Student: The target is a Trp family transcriptional regulator from Corynebacterium.

Target: MTDYRAVMKLLVQQRSYRQIEQQLGCSHRTISRSNQVLRSLGIRTVDQVLALTDDELDELFVDGRSTGQGDFVPIDFDGGCQEVCV

Starting nanobody, numbered sequentially: QVQLVESGGGLVQAGGSLKVSCAASGRTFGINVVAWFRQAPGKEREFVSGIIFRRLTHYADSVKGRFTISRDNTKNTVSLQMDSLKPEDTAVYYCAARDIRDLYPDPFGNLDYWGQGTQVTVSS

In silico complex, binder last:
């Protein structure tokens, strides 16, 4: 059971990934995904995190695979990209 | 495919107010990142204001306190209320949008859909 709201609150309060892992028992991957979402939304404060509704959180964290494994939208690397971007 | 259409541009005297609107049509599911940009003759296009979902609002410093962005989901529109207009606000105003689930490190740095623009002219 991932409480993304709790993870995001701690991230905007600048808690380390280690502190968040220890406090919430969540994985590094969950924290990293939550941080990418925060950056993509421009969220910087706890009040902004708390303003997200449960439906909005579900939309953000549903595994729809529109951009792969939660990485930012692909940036083509010169010469090194071996996969075809779709 | 998503289409964006701006409306509400026009001519207004300095100190006046104007509201521009952006209507989205087509496959708009998940299109919850919407922003206004503007481009004056001879200048680069610049960010004005953005809204994510219904309440996450952002403003360029040059328009803070004068412009208000809002979203009306019942009409699938985003509006920019522009008050205390100045001649330097004269520009073509563009609506742009993206899918919320396409994650970018800058919330408004990569927008996939763009409207045709609406002219706003502020006379001195």

Tutor: All structures and binding effects here are computed predictions rather than experimental measurements.

Student: The binder's R101, in CDR3, only grazes the target's E59 and V62. Is the R101K mutant predicted to bind more tightly or more loosely than the starting template?

Tutor: Neither; it binds about as well in the prediction, so the template stays. Lysine makes no lasting contact, and arginine probably contributed little.

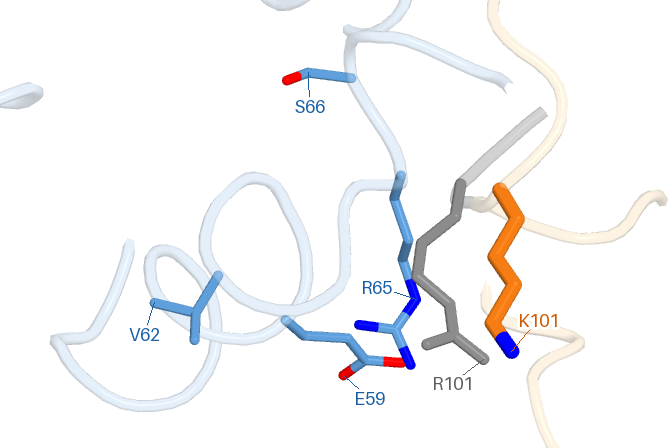
R101K near target E59, V62, R65 and S66, with the old side chain gray, the new orange and target residues blue. Dashes in these pictures mark polar contacts in a single prediction; only those that persist from model to model count as bonds in the text.

Student: In CDR3, Y104 hydrogen-bonds through its backbone to the target's S40. True or false: Y104W weakens predicted binding.

Tutor: True, so we drop it. A bond to S40 survives, but the backbone-to-backbone pairing goes, and the binder's I100 and L103 lose some packing. The larger ring may unsettle the loop.

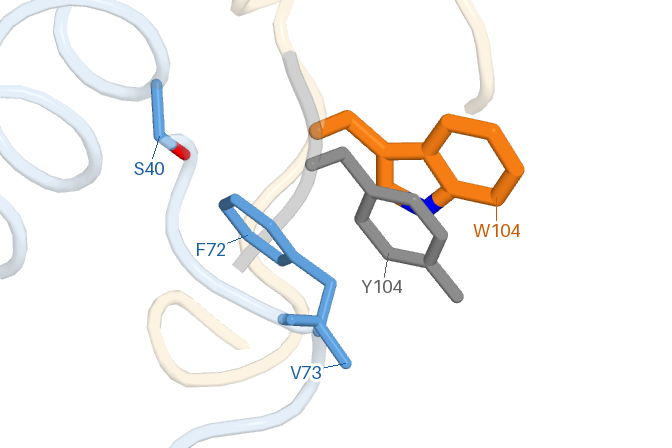
Y104W with target S40, F72 and V73.

Student: N32, in CDR1, hydrogen-bonds to the target's E59. Does N32R still hold on as well?

Tutor: Yes, and it is predicted to hold even better. Arginine packs against E59 and forms a salt bridge, so a long, positive side chain seems to suit this acid. This mutant becomes the template.

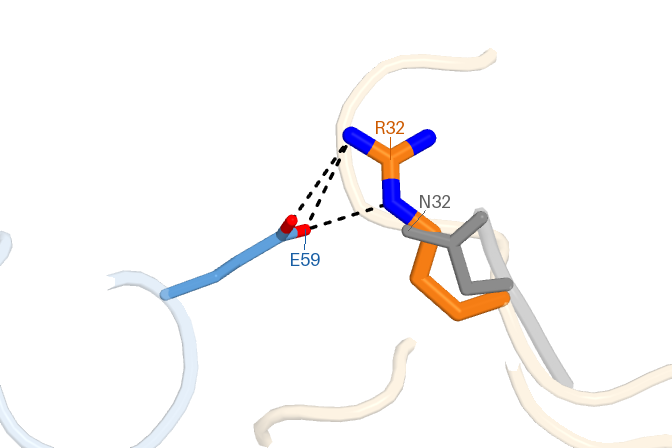
N32R with target E59.

Student: R98, in CDR3, hydrogen-bonds to the target's S40, backbone included. Would R98M lose grip?

Tutor: Yes, its modelled grip loosens, and R98 stays. Methionine makes no stable contact, probably because its side chain cannot donate hydrogen bonds as arginine's does.

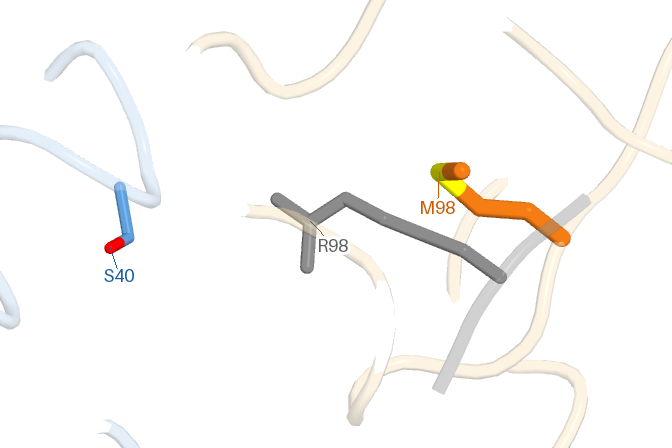
R98M with target S40.

Student: P107, in CDR3, rests on the target's L41. Is P107W tighter or looser?

Tutor: Looser, by prediction, so we keep proline. Tryptophan spreads over the target's S40, L41 and G42, while the binder's I100 leaves L41. Extra bulk or lost proline rigidity may outweigh the broader contact.

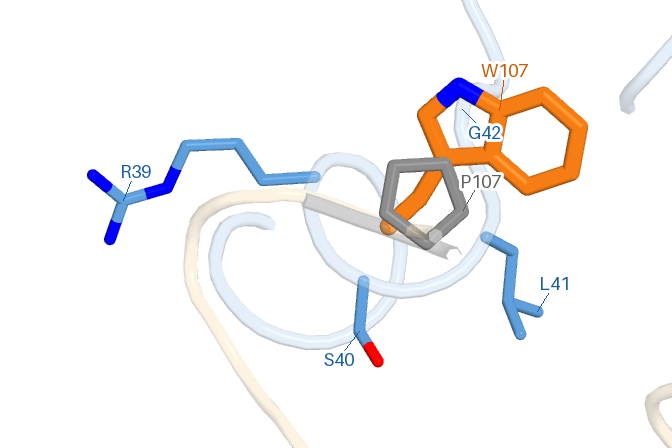
P107W with target R39, S40, L41 and G42.

Student: In CDR2, F53 packs against the target's L52, E56 and L60, while R55 now just brushes its A51. True or false: F53D with R55L binds less well.

Tutor: True in the prediction, and neither is kept. The binder shifts, L55 meets the target's L52, and D53 sits near the like-charged E56. Trading hydrophobic packing for repulsion is a plausible cause, though the paired changes prevent assigning blame.

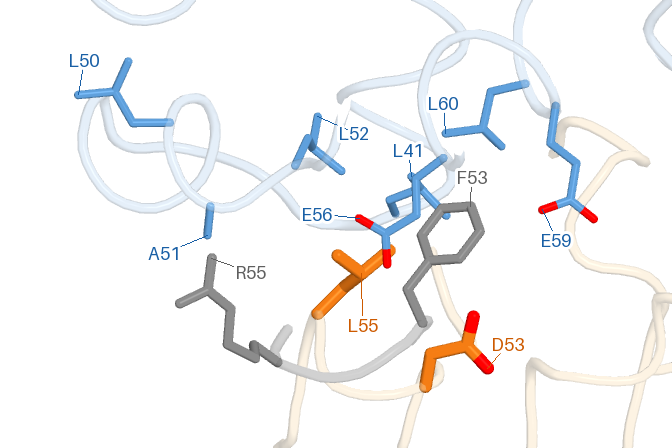
F53D and R55L with target L41, L50, A51, L52, E56, E59 and L60.

Student: In this template, Y104 only skims the target's R39 and S40. Does Y104D hold on as well?

Tutor: Yes, just as well computationally, and the template stands. Aspartate skims the same residues, suggesting the tyrosine ring is dispensable.

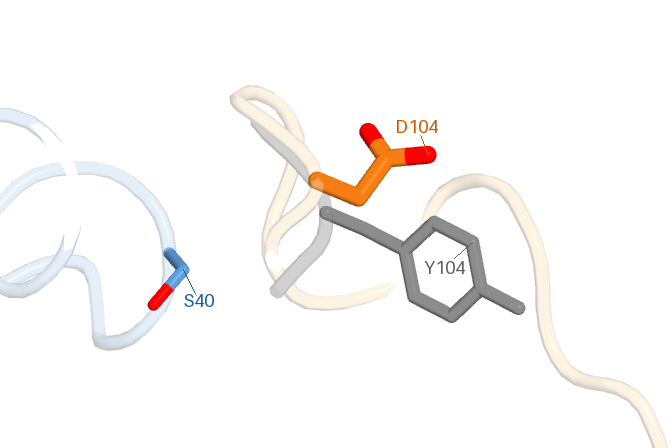
Y104D with target S40.

Student: R55 brushes the target's A51, and I100 packs against its L41, E59 and L60. Would R55H with I100V lose grip?

Tutor: No, its predicted grip tightens, and both enter the template. H55 settles against A51, while V100 keeps only L60. The binder's Y104 regains its backbone pairing with S40, and R101 reaches the target's R65. Shorter side chains may seat the loops better, but neither change can be credited separately.

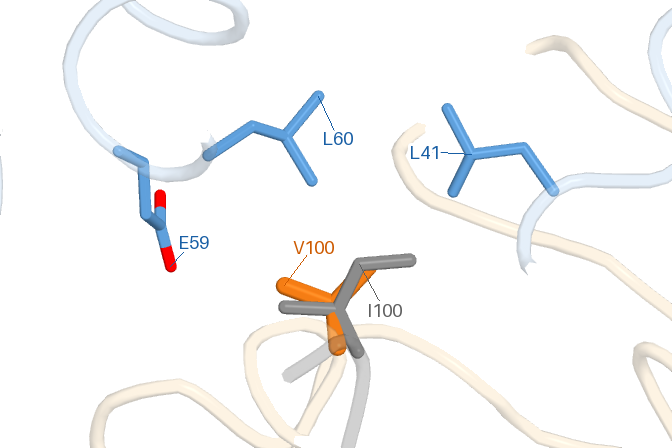
I100V with target L41, E59 and L60.

Student: F53 still lies against the target's L52, E56 and L60. Is F53H tighter or looser?

Tutor: Far looser, the prediction says, so F53 stays. Histidine touches E56 but loses the leucines. As with the aspartate earlier, a polar side chain seems a poor match for this hydrophobic patch.

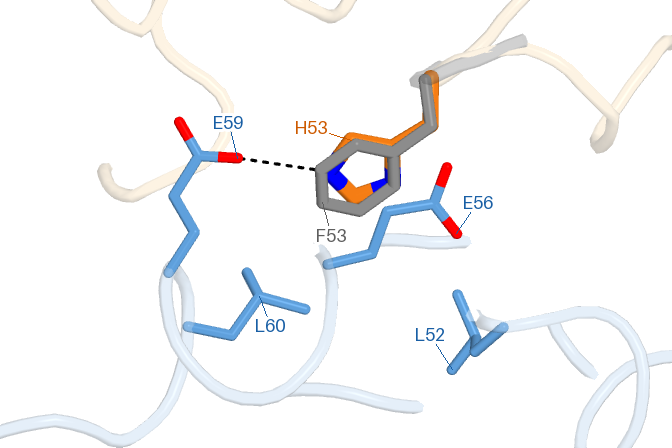
F53H with target L52, E56, E59 and L60.

Student: H58, in CDR2, has no consistent target contact. True or false: H58Y binds less well.

Tutor: False; it is predicted to bind better, and becomes the template. Tyrosine hydrogen-bonds to the backbone of the target's L41 and G42 and packs against G42. Its longer reach probably lets it use the backbone exposed where that helix ends.

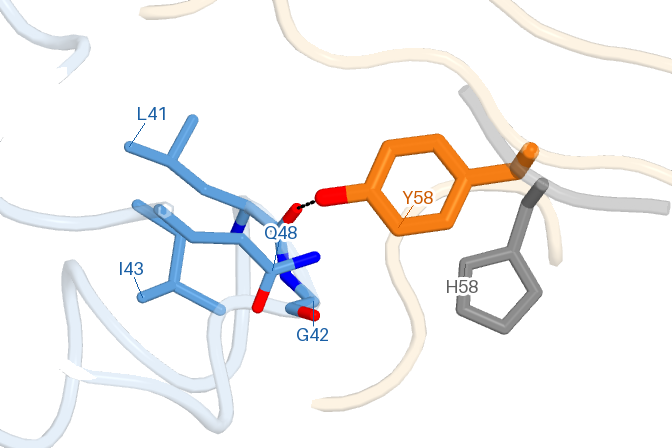
H58Y with target L41, G42, I43 and Q48.

Student: V34, in CDR1, makes no regular contact, and Y104 pairs with the backbone of the target's S40. Does V34T with Y104P hold on as well?

Tutor: Yes, about as well in the model; neither is adopted. T34 stays clear of the target. Proline lacks a backbone NH and merely grazes the target's R39 and S40, so the pairing appears expendable.

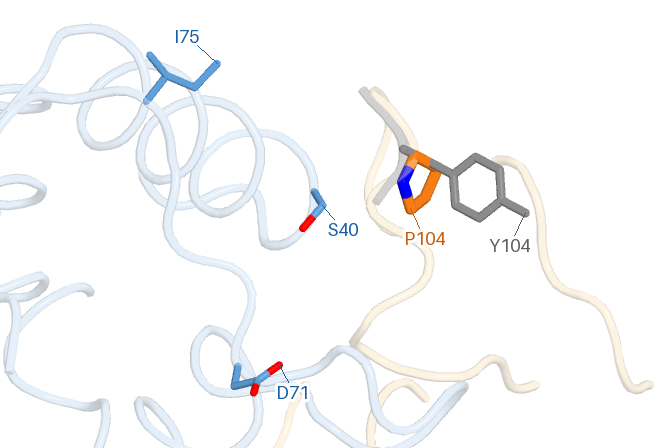
Y104P with target S40, D71 and I75.

Student: Would Y104P alone, replacing that same partner of S40, lose grip?

Tutor: No, its expected grip stays about the same, as does the template. The binder shifts, P104 again only grazes the target, and the salt bridge from the binder's D102 to the target's R65 disappears. New packing of the binder's L103 on Q36 may compensate.

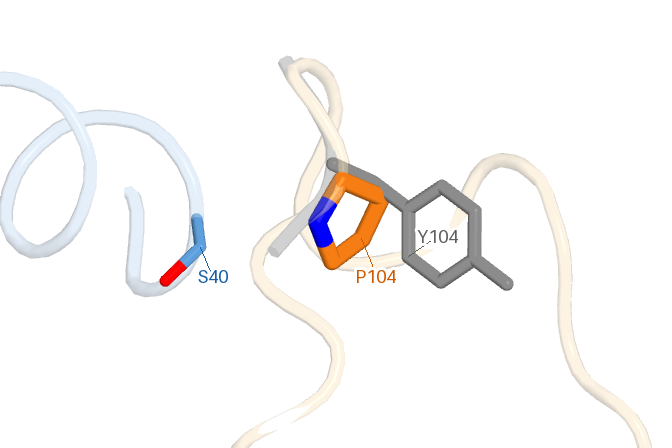
Y104P with target S40, the old binder overlaid on the new pose.

Student: Y58 bonds to the backbone of the target's L41 and G42, and D102, in CDR3, bridges to its R65. Is Y58D with D102V tighter or looser?

Tutor: Predicted looser, so both are discarded. The binder moves, D58 loses touch, V102 only brushes the target's S40 and F72, and the binder's R98 releases the S40 backbone. The salt bridge vanished harmlessly before, so I suspect the lost tyrosine, though this pair cannot prove it.

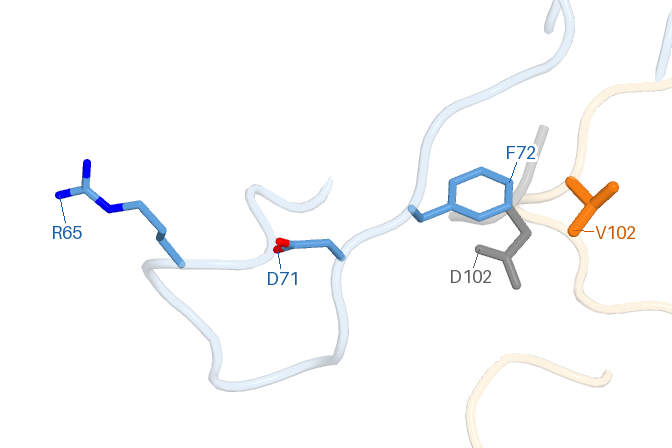
D102V with target R65, D71 and F72.

Student: Y104 bonds to the target's S40, and D106, also in CDR3, hardly reaches its R39. True or false: Y104P with D106E binds less well.

Tutor: False; predicted binding is about equal, and the template stands. The binder shifts, and both new residues only skim R39 and S40, apparently a tolerant edge of the interface.

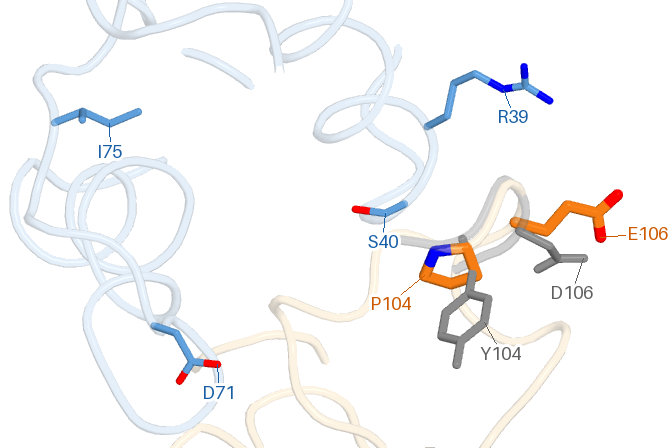
Y104P and D106E with target R39, S40, D71 and I75.

Student: Does D106E alone, altering that faint contact with the target's R39, hold on as well?

Tutor: Yes, just as well by prediction, and we keep D106. The longer acid forms no salt bridge with R39. The binder's D102 loses its bridge to R65, again without evident cost.

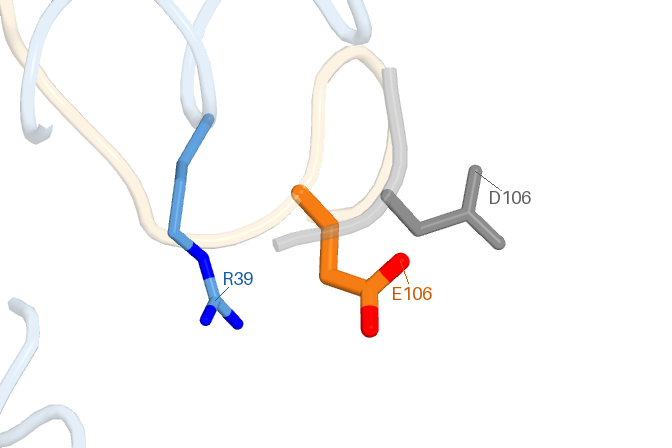
D106E with target R39.

Student: V34 has no lasting hold on the target. Would V34T alone lose grip?

Tutor: No, its computed grip is about the same, and the template stays. Threonine is similar in size and likewise makes no lasting contact, which probably explains the indifference.

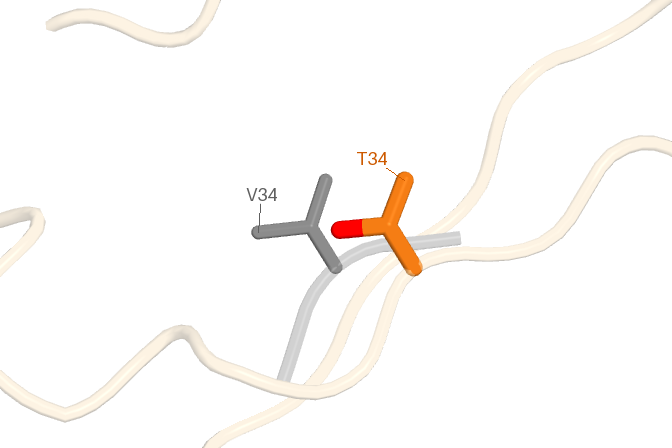
V34T, with no target residue near enough to draw.

Student: Which design is best overall?

Tutor: The one carrying N32R, R55H, H58Y and I100V, predicted to bind far better than the start, with a confidently modelled interface.

Final sequence: QVQLVESGGGLVQAGGSLKVSCAASGRTFGIRVVAWFRQAPGKEREFVSGIIFRHLTYYADSVKGRFTISRDNTKNTVSLQMDSLKPEDTAVYYCAARDVRDLYPDPFGNLDYWGQGTQVTVSS

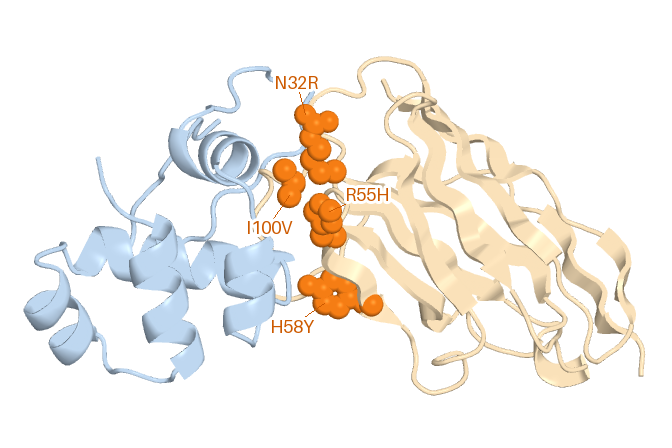
The final complex, target pale blue and binder pale orange, with changed side chains as orange spheres.

Student: What does this target want from a binder?

Tutor: The predictions favor a hydrophobic ring at binder position 53 against the target's L52 and L60, and a long positive side chain at 32 facing E59. They also favor hydrogen-bond donors reaching the target's S40 to G42 backbone, supplied by R98 and Y58. H55 on the target's A51 and V100 on its L60 are favored as a pair, while the binder's I52, L56, L103 and P107 add hydrophobic packing around the target's V37, L41 and I43.

Binder positions 34, 101 and 106 tolerate the conservative changes tried, and 104 accepts aspartate or proline. The predictions argue against polar or acidic residues at 53, giving up the donors at 98 or probably 58, and bulky tryptophan at 104 or 107.